The target is a TusA family sulfurtransferase from Acetobacteraceae.

Target sequence: MDDTAQSAGPSAASPSTGAPRPPAPELLLDVKGLSCPLPVLRANRMLRGMPEGSRLRVLATDRAAVQDFHAFCRETGHALVAFGEEAGVLSFTIRRRSDPPA

Starting binder, a nanobody numbered sequentially along its chain: QWQLVESGGGLVQAGGSLRLSCTASGRISSSFVIGWYRQTAGNEREWVAYISSDDYTNYADSVKGRFTISRDNAKNTVYLQMNSLKPEDTAVYYCAATSRRTVEPESPESYDSWGQGTPVTVSS

Modelled complex:
């Protein structure tokens, strides 16, 4: 019996056979007003506790964060997937790397 | 917004070098991120490198240590110096620019302007 076709369950609710869509795995870290090395240290602590592939959005005001987060992501293997600056606030979106297989 | 023109592509032997240029009709000093992409037939564009307005650079793993992106604002030009070329580097190379202040620089959707491409062939 092949059940790959969705029976026409038109409900906007959950699919009857699939896992729920995981929540958007993006957390916010506000480190505005903090100076090097605190923004990277706090981001590293949060990333260590986050699921693989989830995203951390960091808000910072210390200009050193531009260099520091580029270097941090390069050294750790986390992906710097977005960055920007608006009204003196720097933003960095970092995707948690996949851990090596056990 | 920018009209971008790539140049410097051509045929080169493996181990050789090429320098690609991307010249813009607008001031590239006002762009937030400028990137290089490459594409082979039948595949999606692959990100190669970017340079930000603060002159921070980043590179795809496949080209780190061999390629260098740089900018000369006086000439309104961004360069991609390609050293130690391999046959796998054969592609059409595109430059792209965006003035958006928040950008995913490895995603082609972040870029507002694209050049026409310059072909690079690396023979073995």
């Amino acid at each position: 019996m092949d059940d790959t076709a969705q029976s026409a369950g038109p409900s906007a609710a959950s699919p009857s056979t699939g896992a729920p869509r995981p929540p958007a795995p993006e957390l916010l870290l506000d480190v505005k007003g903090l100076s090097c090395p605190l923004p990277v240290l706090r981001a590293n602590r949060m990333l260590r506790g986050m699921p693989e592939g989830s995203r951390l959005r960091v808000l910072a005001t210390d200009r050193a964060a531009v260099q520091d987060f580029h270097a941090f992501c390069r050294e750790t293997g986390h992906a710097l997937v977005a960055f920007g600056e608006e009204a003196g606030v720097l933003s960095f979106t970092i995707r948690r790397r996949s851990d090596p297989p056990a | 917004q920018w009209q971008l023109v790539e140049s410097g592509g051509g045929l080169v032997q493996a181990g050789g070098s090429l320098r690609l240029s991307c010249t813009a009709s607008g001031r590239i000093s006002s762009s937030f991120v400028i990137g290089w992409y490459r594409q082979t037939a039948g595949n999606e564009r692959e990100w190669v490198a970017y340079i930000s307005s603060d002159d921070y650079t980043n590179y795809a793993d496949s080209v780190k240590g061999r390629f260098t992106i740089s900018r000369d604002n006086a000439k309104n030009t961004v360069y991609l110096q390609m050293n130690s070329l391999k046959p796998e580097d054969t592609a059409v190379y595109y430059c792209a620019a965006t003035s958006r202040r928040t950008v995913e620089p490895e995603s082609p959707e972040s870029y507002d302007s694209w050049g026409q491409g310059t072909p690079v062939t690396v023979s073995s």

Every structure and outcome here comes from computational prediction, not from measurement.

## Asp54→Leu

The binder's Asp54, in CDR2, forms a salt bridge with Arg63 on a target helix. What happens when it becomes leucine?

The mutant ranks worse than the start, which remains the running best. No reliable binding pose emerges, plausibly because leucine has no charge to pair with the arginine.

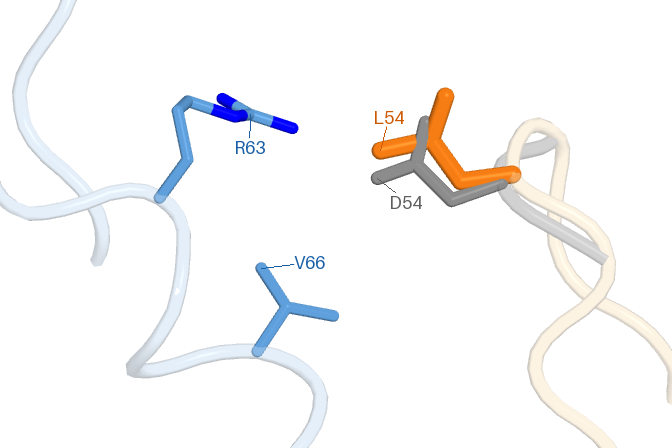
Asp54→Leu overlaid on the earlier pose, with the old side chain gray, the new one orange, and target Arg63 and Val66 blue. Here and below, any dashes link polar atoms that lie close in one sampled model; the text counts only contacts that most of the models share.

## Tyr50→Ala

Tyr50 in CDR2 hydrogen-bonds to target His70 and rests against target Phe83. How does alanine fare here?

It comes out far behind in the prediction, with no dependable pose. Losing both hydroxyl and ring probably removes a polar anchor and leaves a gap beside Phe83.

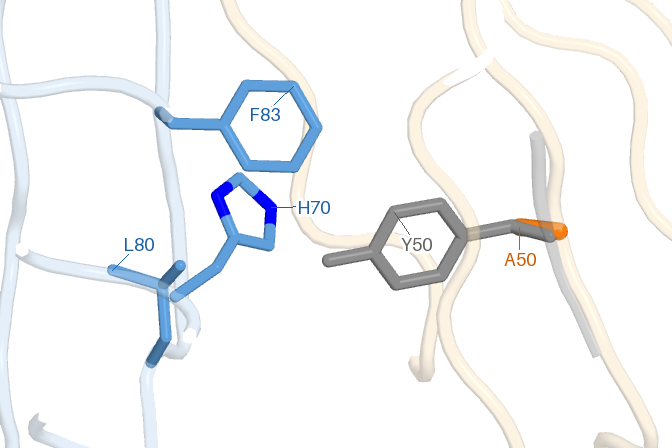
Tyr50→Ala overlaid on the earlier pose, with target His70, Leu80 and Phe83.

## Tyr56→Asn

CDR2's Tyr56 lies against the target's helical residues Val66, Gln67 and His70. What does asparagine do in its place?

The substitution is computed to be strongly unfavorable, and the binder's placement becomes uncertain. Asparagine is likely too small and polar to cover the same surface.

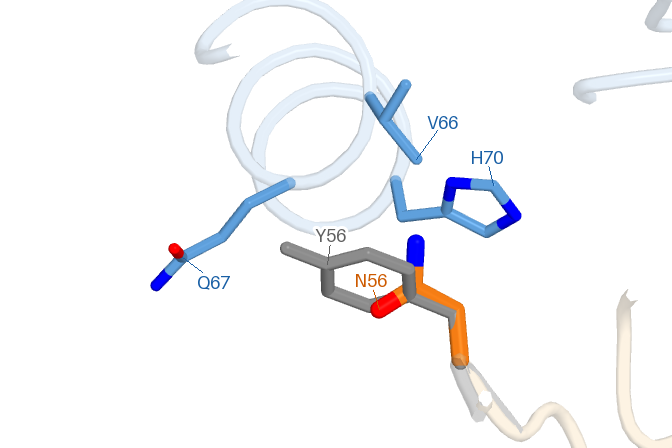
Tyr56→Asn overlaid on the earlier pose, with target Val66, Gln67 and His70.

## Ser52→Thr

Ser52, also in CDR2, touches target Phe83. What difference does threonine's extra methyl group make?

The mutant ranks about level with the start and is not kept. Threonine touches Phe83 too, so the methyl appears to fit without adding much.

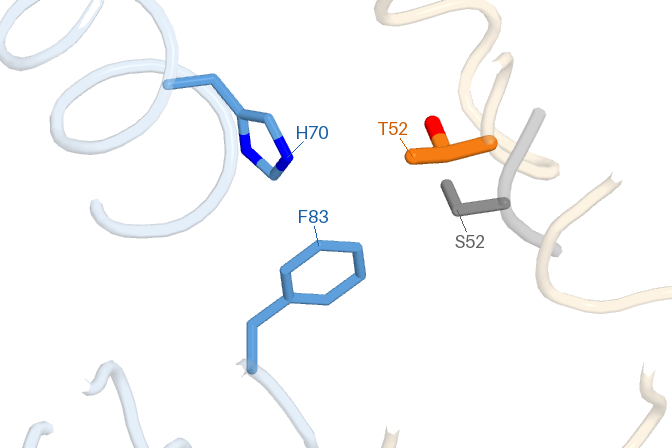
Ser52→Thr beside target His70 and Phe83.

## Tyr56→Arg

What if the binder's Tyr56, against target Val66, Gln67 and His70, becomes a long, charged arginine?

This mutant ranks far worse and has no convincing pose. Together with the asparagine result, that suggests the helix prefers a broad aromatic face to a polar side chain of either length.

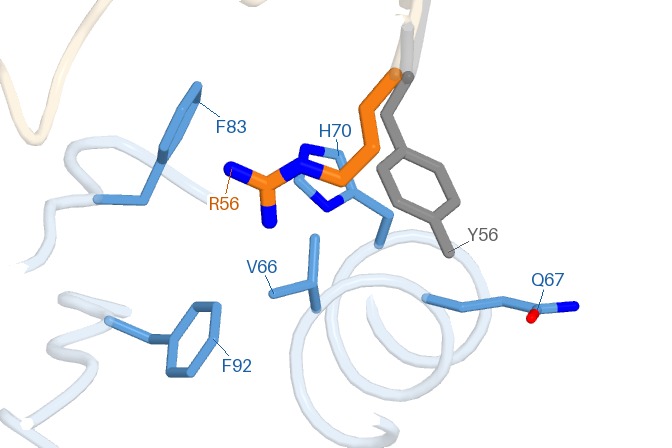
Tyr56→Arg overlaid on the earlier pose, near target Val66, Gln67, His70 and Phe83.

## Glu104→Trp

In CDR3, Glu104 leans on Val81 and Ala82 of a target strand. How does tryptophan suit this spot?

The prediction puts it far behind and cannot place the binder reliably. Although those neighbors are nonpolar, the rigid indole may be too bulky to fit beside them.

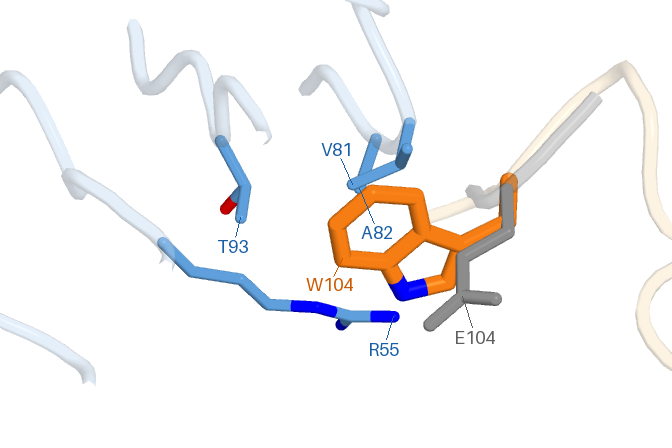
Glu104→Trp overlaid on the earlier pose, with target Arg55, Val81, Ala82 and Thr93.

## Pro105→Val

CDR3's Pro105 sits against target Phe83. What follows from swapping it for valine?

The mutant ranks far better and becomes the running best. Val105 contacts target Val81 and Phe83 and forms a backbone-to-backbone hydrogen bond with Val81. The pose shifts, and binder Glu106 gains a salt bridge with target Arg95. Proline lacks a backbone NH, so valine probably lets the loop pair further along the target strand, helped by its preference for extended conformations.

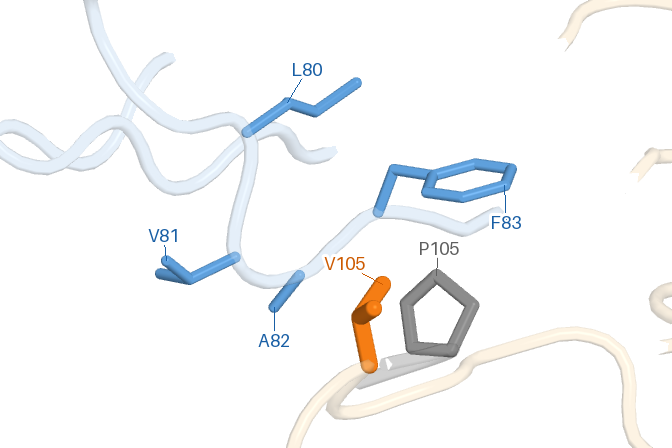
Pro105→Val along target Leu80, Val81, Ala82 and Phe83.

## Val103→Trp

Val103 in CDR3 nestles against target Phe83, and their backbones share a hydrogen bond. With Val105 in place, what does tryptophan bring to position 103?

It is computed to be highly unfavorable, leaving no trustworthy pose. The large ring may crowd Phe83 and push the paired backbones apart.

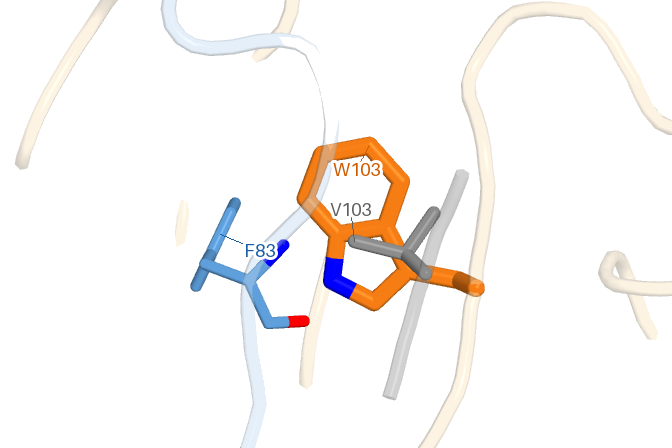
Val103→Trp overlaid on the earlier pose beside target Phe83.

## Glu106→Val

CDR3's Glu106 now pairs with Arg95 on a target strand. How does valine compare?

Valine comes out far behind, and the pose is uncertain. It cannot form the salt bridge, which suggests that this charge pair helps hold the loop in place.

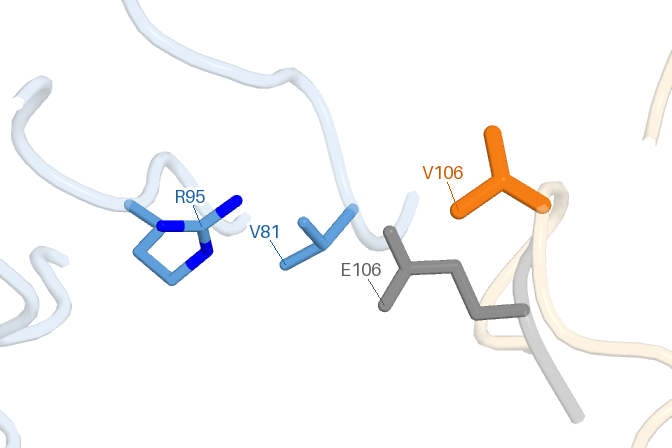
Glu106→Val with target Val81 and Arg95.

## Thr102→Tyr/Ser107→Glu

In CDR3, Thr102 touches target Gly84, while Ser107 has no consistent partner. What happens with tyrosine at 102 and glutamate at 107?

The pair ranks better, and both join Val105 in the running best. Tyr102 spreads over target Ala82, Phe83, Gly84 and Glu86, whereas Glu107 only grazes Arg21 in a target loop. A ring covering the space left open by glycine is a plausible explanation, but neither substitution is tested alone.

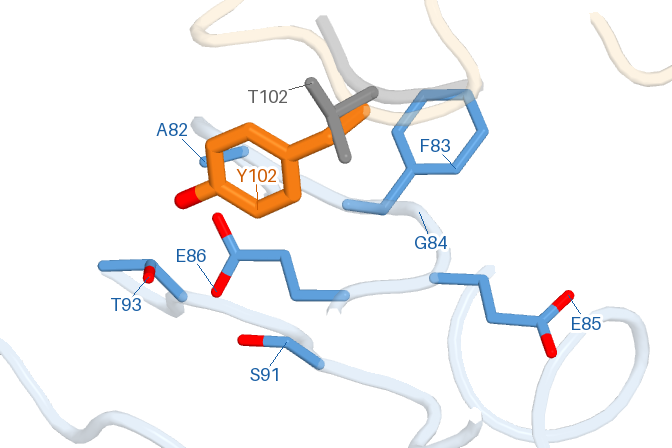
Thr102→Tyr with target Ala82 through Glu86, Ser91 and Thr93.

## Tyr102→Ile/Glu104→Asp

The binder's Tyr102 covers target Ala82, Phe83, Gly84 and Glu86, and its Glu104 touches Ala82. How do isoleucine and aspartate perform in their places?

They come out behind the running best. Ile102 retains only Gly84 and Glu86, while Asp104 keeps Ala82 and adds a salt bridge with target Arg55. In the shifted pose, binder Glu106 also pairs with Arg55, but binder Val105 leaves Phe83. The new charge pairs apparently do not offset the lost packing, though the two substitutions' effects cannot be separated.

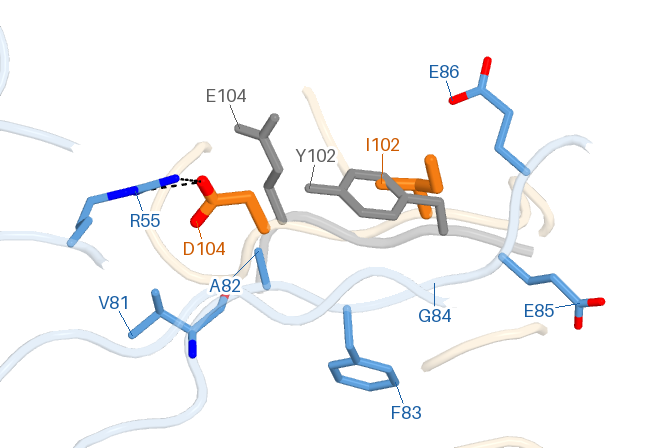
Tyr102→Ile/Glu104→Asp with target Arg55 and Val81 through Glu86.

## Val33→Ala

Val33 in CDR1 presses against target Phe83. What is the effect of trimming it to alanine?

The mutant ranks far worse. Ala33 hardly reaches Phe83, so valine's methyl groups likely provide a snug fit around that ring.

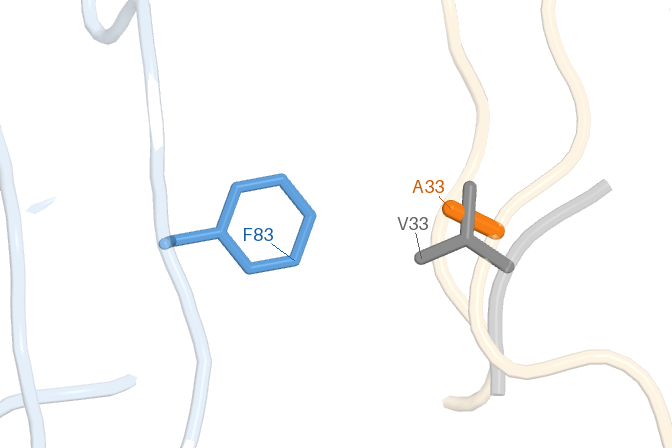
Val33→Ala beside target Phe83.

## Phe32→Met/Glu106→Asp

CDR1's Phe32 lies on target Phe83 and Gly84, and binder Glu106 pairs with target Arg95. What comes of using methionine and aspartate instead?

The combination is computed to be strongly unfavorable. Met32 keeps the same partners, but Asp106 loses the salt bridge and merely brushes target Val81. Binder Val103 also stops packing against Phe83. Aspartate may be too short to reach Arg95, although methionine could share the blame.

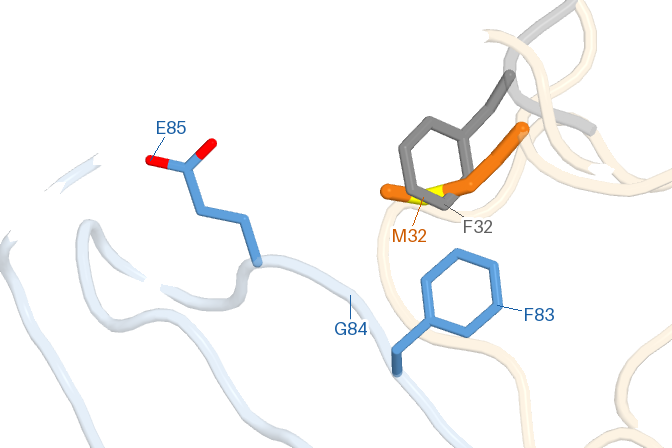
Phe32→Met with target Phe83, Gly84 and Glu85.

## Val103→Thr/Glu106→Arg

Binder Val103 meets target Phe83 through packing and a backbone hydrogen bond, while binder Glu106 bridges to target Arg95. Where does a mutant with threonine and arginine at these positions rank?

It ranks far worse, with no reliable pose. Threonine brings a hydroxyl to a nonpolar contact and arginine reverses a charge, so either could be responsible.

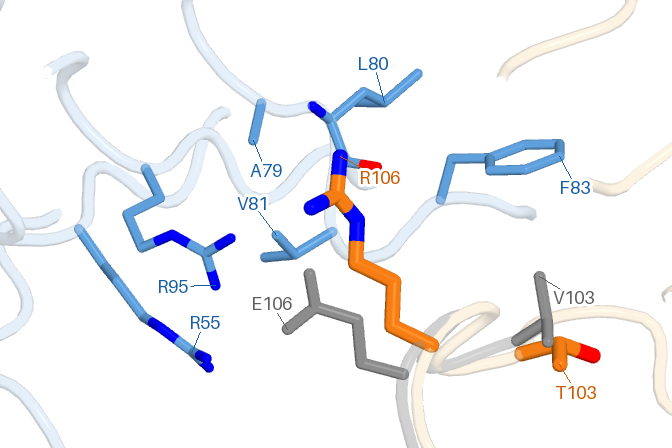
Val103→Thr/Glu106→Arg overlaid on the earlier pose, with target Arg55, Val81, Phe83 and Arg95.

## Glu106→Arg

What if the binder keeps Val103, and only Glu106, the partner of target Arg95, becomes arginine?

Again the mutant falls far behind in the prediction and lacks a settled pose. Repulsion from Arg95 is the likely cause. Since this substitution is enough for a large drop, the effect of threonine at 103 remains unknown.

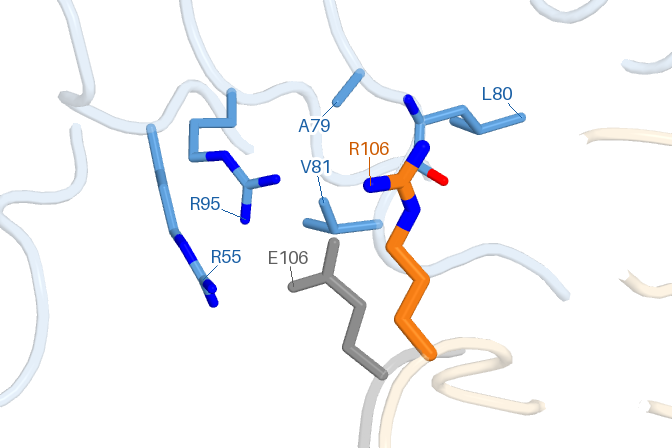
Glu106→Arg overlaid on the earlier pose, near target Arg55, Val81 and Arg95.

## Arg101→Ser/Glu104→Ile

CDR3's Arg101 makes a salt bridge and a backbone hydrogen bond with target Glu85, but also sits near the like-charged target Arg63. Binder Glu104 touches target Ala82. How do serine at 101 and isoleucine at 104 change the balance?

The mutant ranks worse. Ser101 keeps the backbone pairing and adds a hydrogen bond to the Glu85 backbone, and Ile104 still touches Ala82. Losing the salt bridge may outweigh the relief from repulsion, but isoleucine could also contribute.

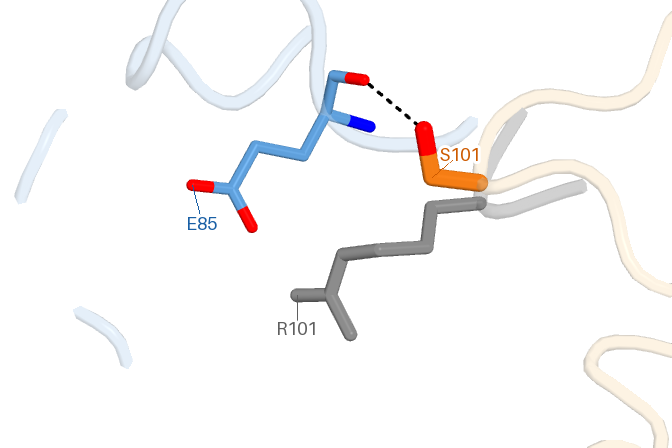
Arg101→Ser beside target Glu85, with the earlier binder overlaid on the new pose.

## Ser53→Tyr/Asn58→Glu

In CDR2, Ser53 makes no lasting target contact, and Asn58 just skims target Leu80. What do tyrosine and glutamate offer here?

The prediction is essentially unchanged, so the running best stands. Tyr53 grazes target Val66, and Glu58 rests on target Ala79. Binder Asp54 gains a hydrogen bond to target Gln67, binder Tyr50 trades target His70 for the Leu80 backbone, and binder Tyr56 loses Val66. Gains and losses seem to cancel.

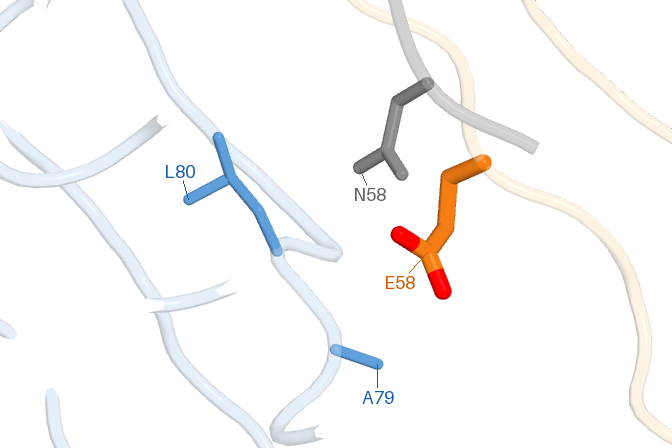
Asn58→Glu with target Ala79 and Leu80.

## Tyr50→Phe/Tyr102→His

Binder Tyr50 hydrogen-bonds to target His70 and packs against it and Phe83, while binder Tyr102 covers the strand around target Gly84. What happens when they become phenylalanine and histidine?

The pair comes out far behind. Phe50 keeps Phe83 but loses His70, and His102 makes only faint contact with Phe83 and Gly84. The pose shifts, taking binder Phe32 off those same residues. Both the missing hydroxyl at 50 and the smaller ring at 102 may matter.

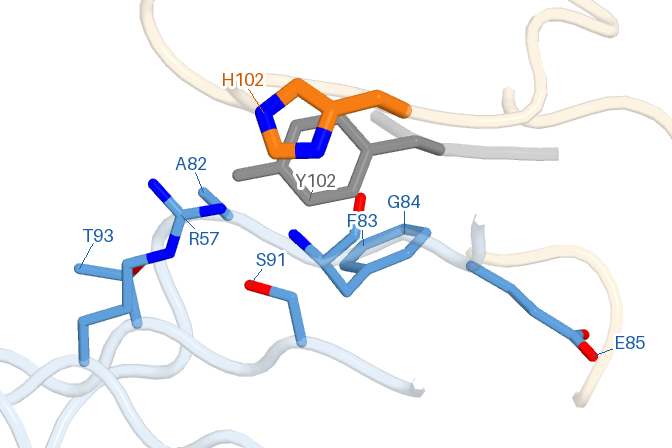
Tyr102→His with target Arg57, Ala82 through Glu85, Ser91 and Thr93.

## What this target wants

The best design overall carries Thr102→Tyr/Pro105→Val/Ser107→Glu. It ranks far better than the start, and its interface is predicted with confidence.

Final sequence: QWQLVESGGGLVQAGGSLRLSCTASGRISSSFVIGWYRQTAGNEREWVAYISSDDYTNYADSVKGRFTISRDNAKNTVYLQMNSLKPEDTAVYYCAATSRRYVEVEEPESYDSWGQGTPVTVSS

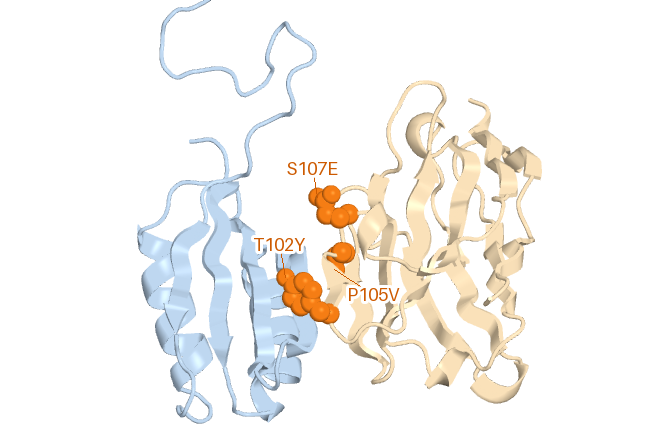
The final complex, with the target pale blue, the binder pale orange, and the side chains of Tyr102, Val105 and Glu107 as orange spheres.

The predictions favor a CDR3 that runs along the target strand, with binder positions 101, 103 and 105 bonded backbone to backbone with target Glu85, Phe83 and Val81. Valine suits 103 and 105, and offers the backbone NH that proline lacks. Opposite charges flank this stretch, with binder Arg101 facing target Glu85 and binder Glu106 reaching target Arg95. Tyrosine appears preferable at 102, though it is only tested alongside other substitutions.

They also favor close packing around target Phe83 by binder Phe32, Val33, Tyr50 and CDR3. Toward the target helix, the preferred binder residues are tyrosines at 50 and 56 and aspartate at 54, while 52, 53 and 58 tolerate the changes tried.

The predictions argue against proline at binder position 105, tryptophan at 103 or 104, smaller side chains at 33, 50 or 56, and removing or reversing the negative charge at 106.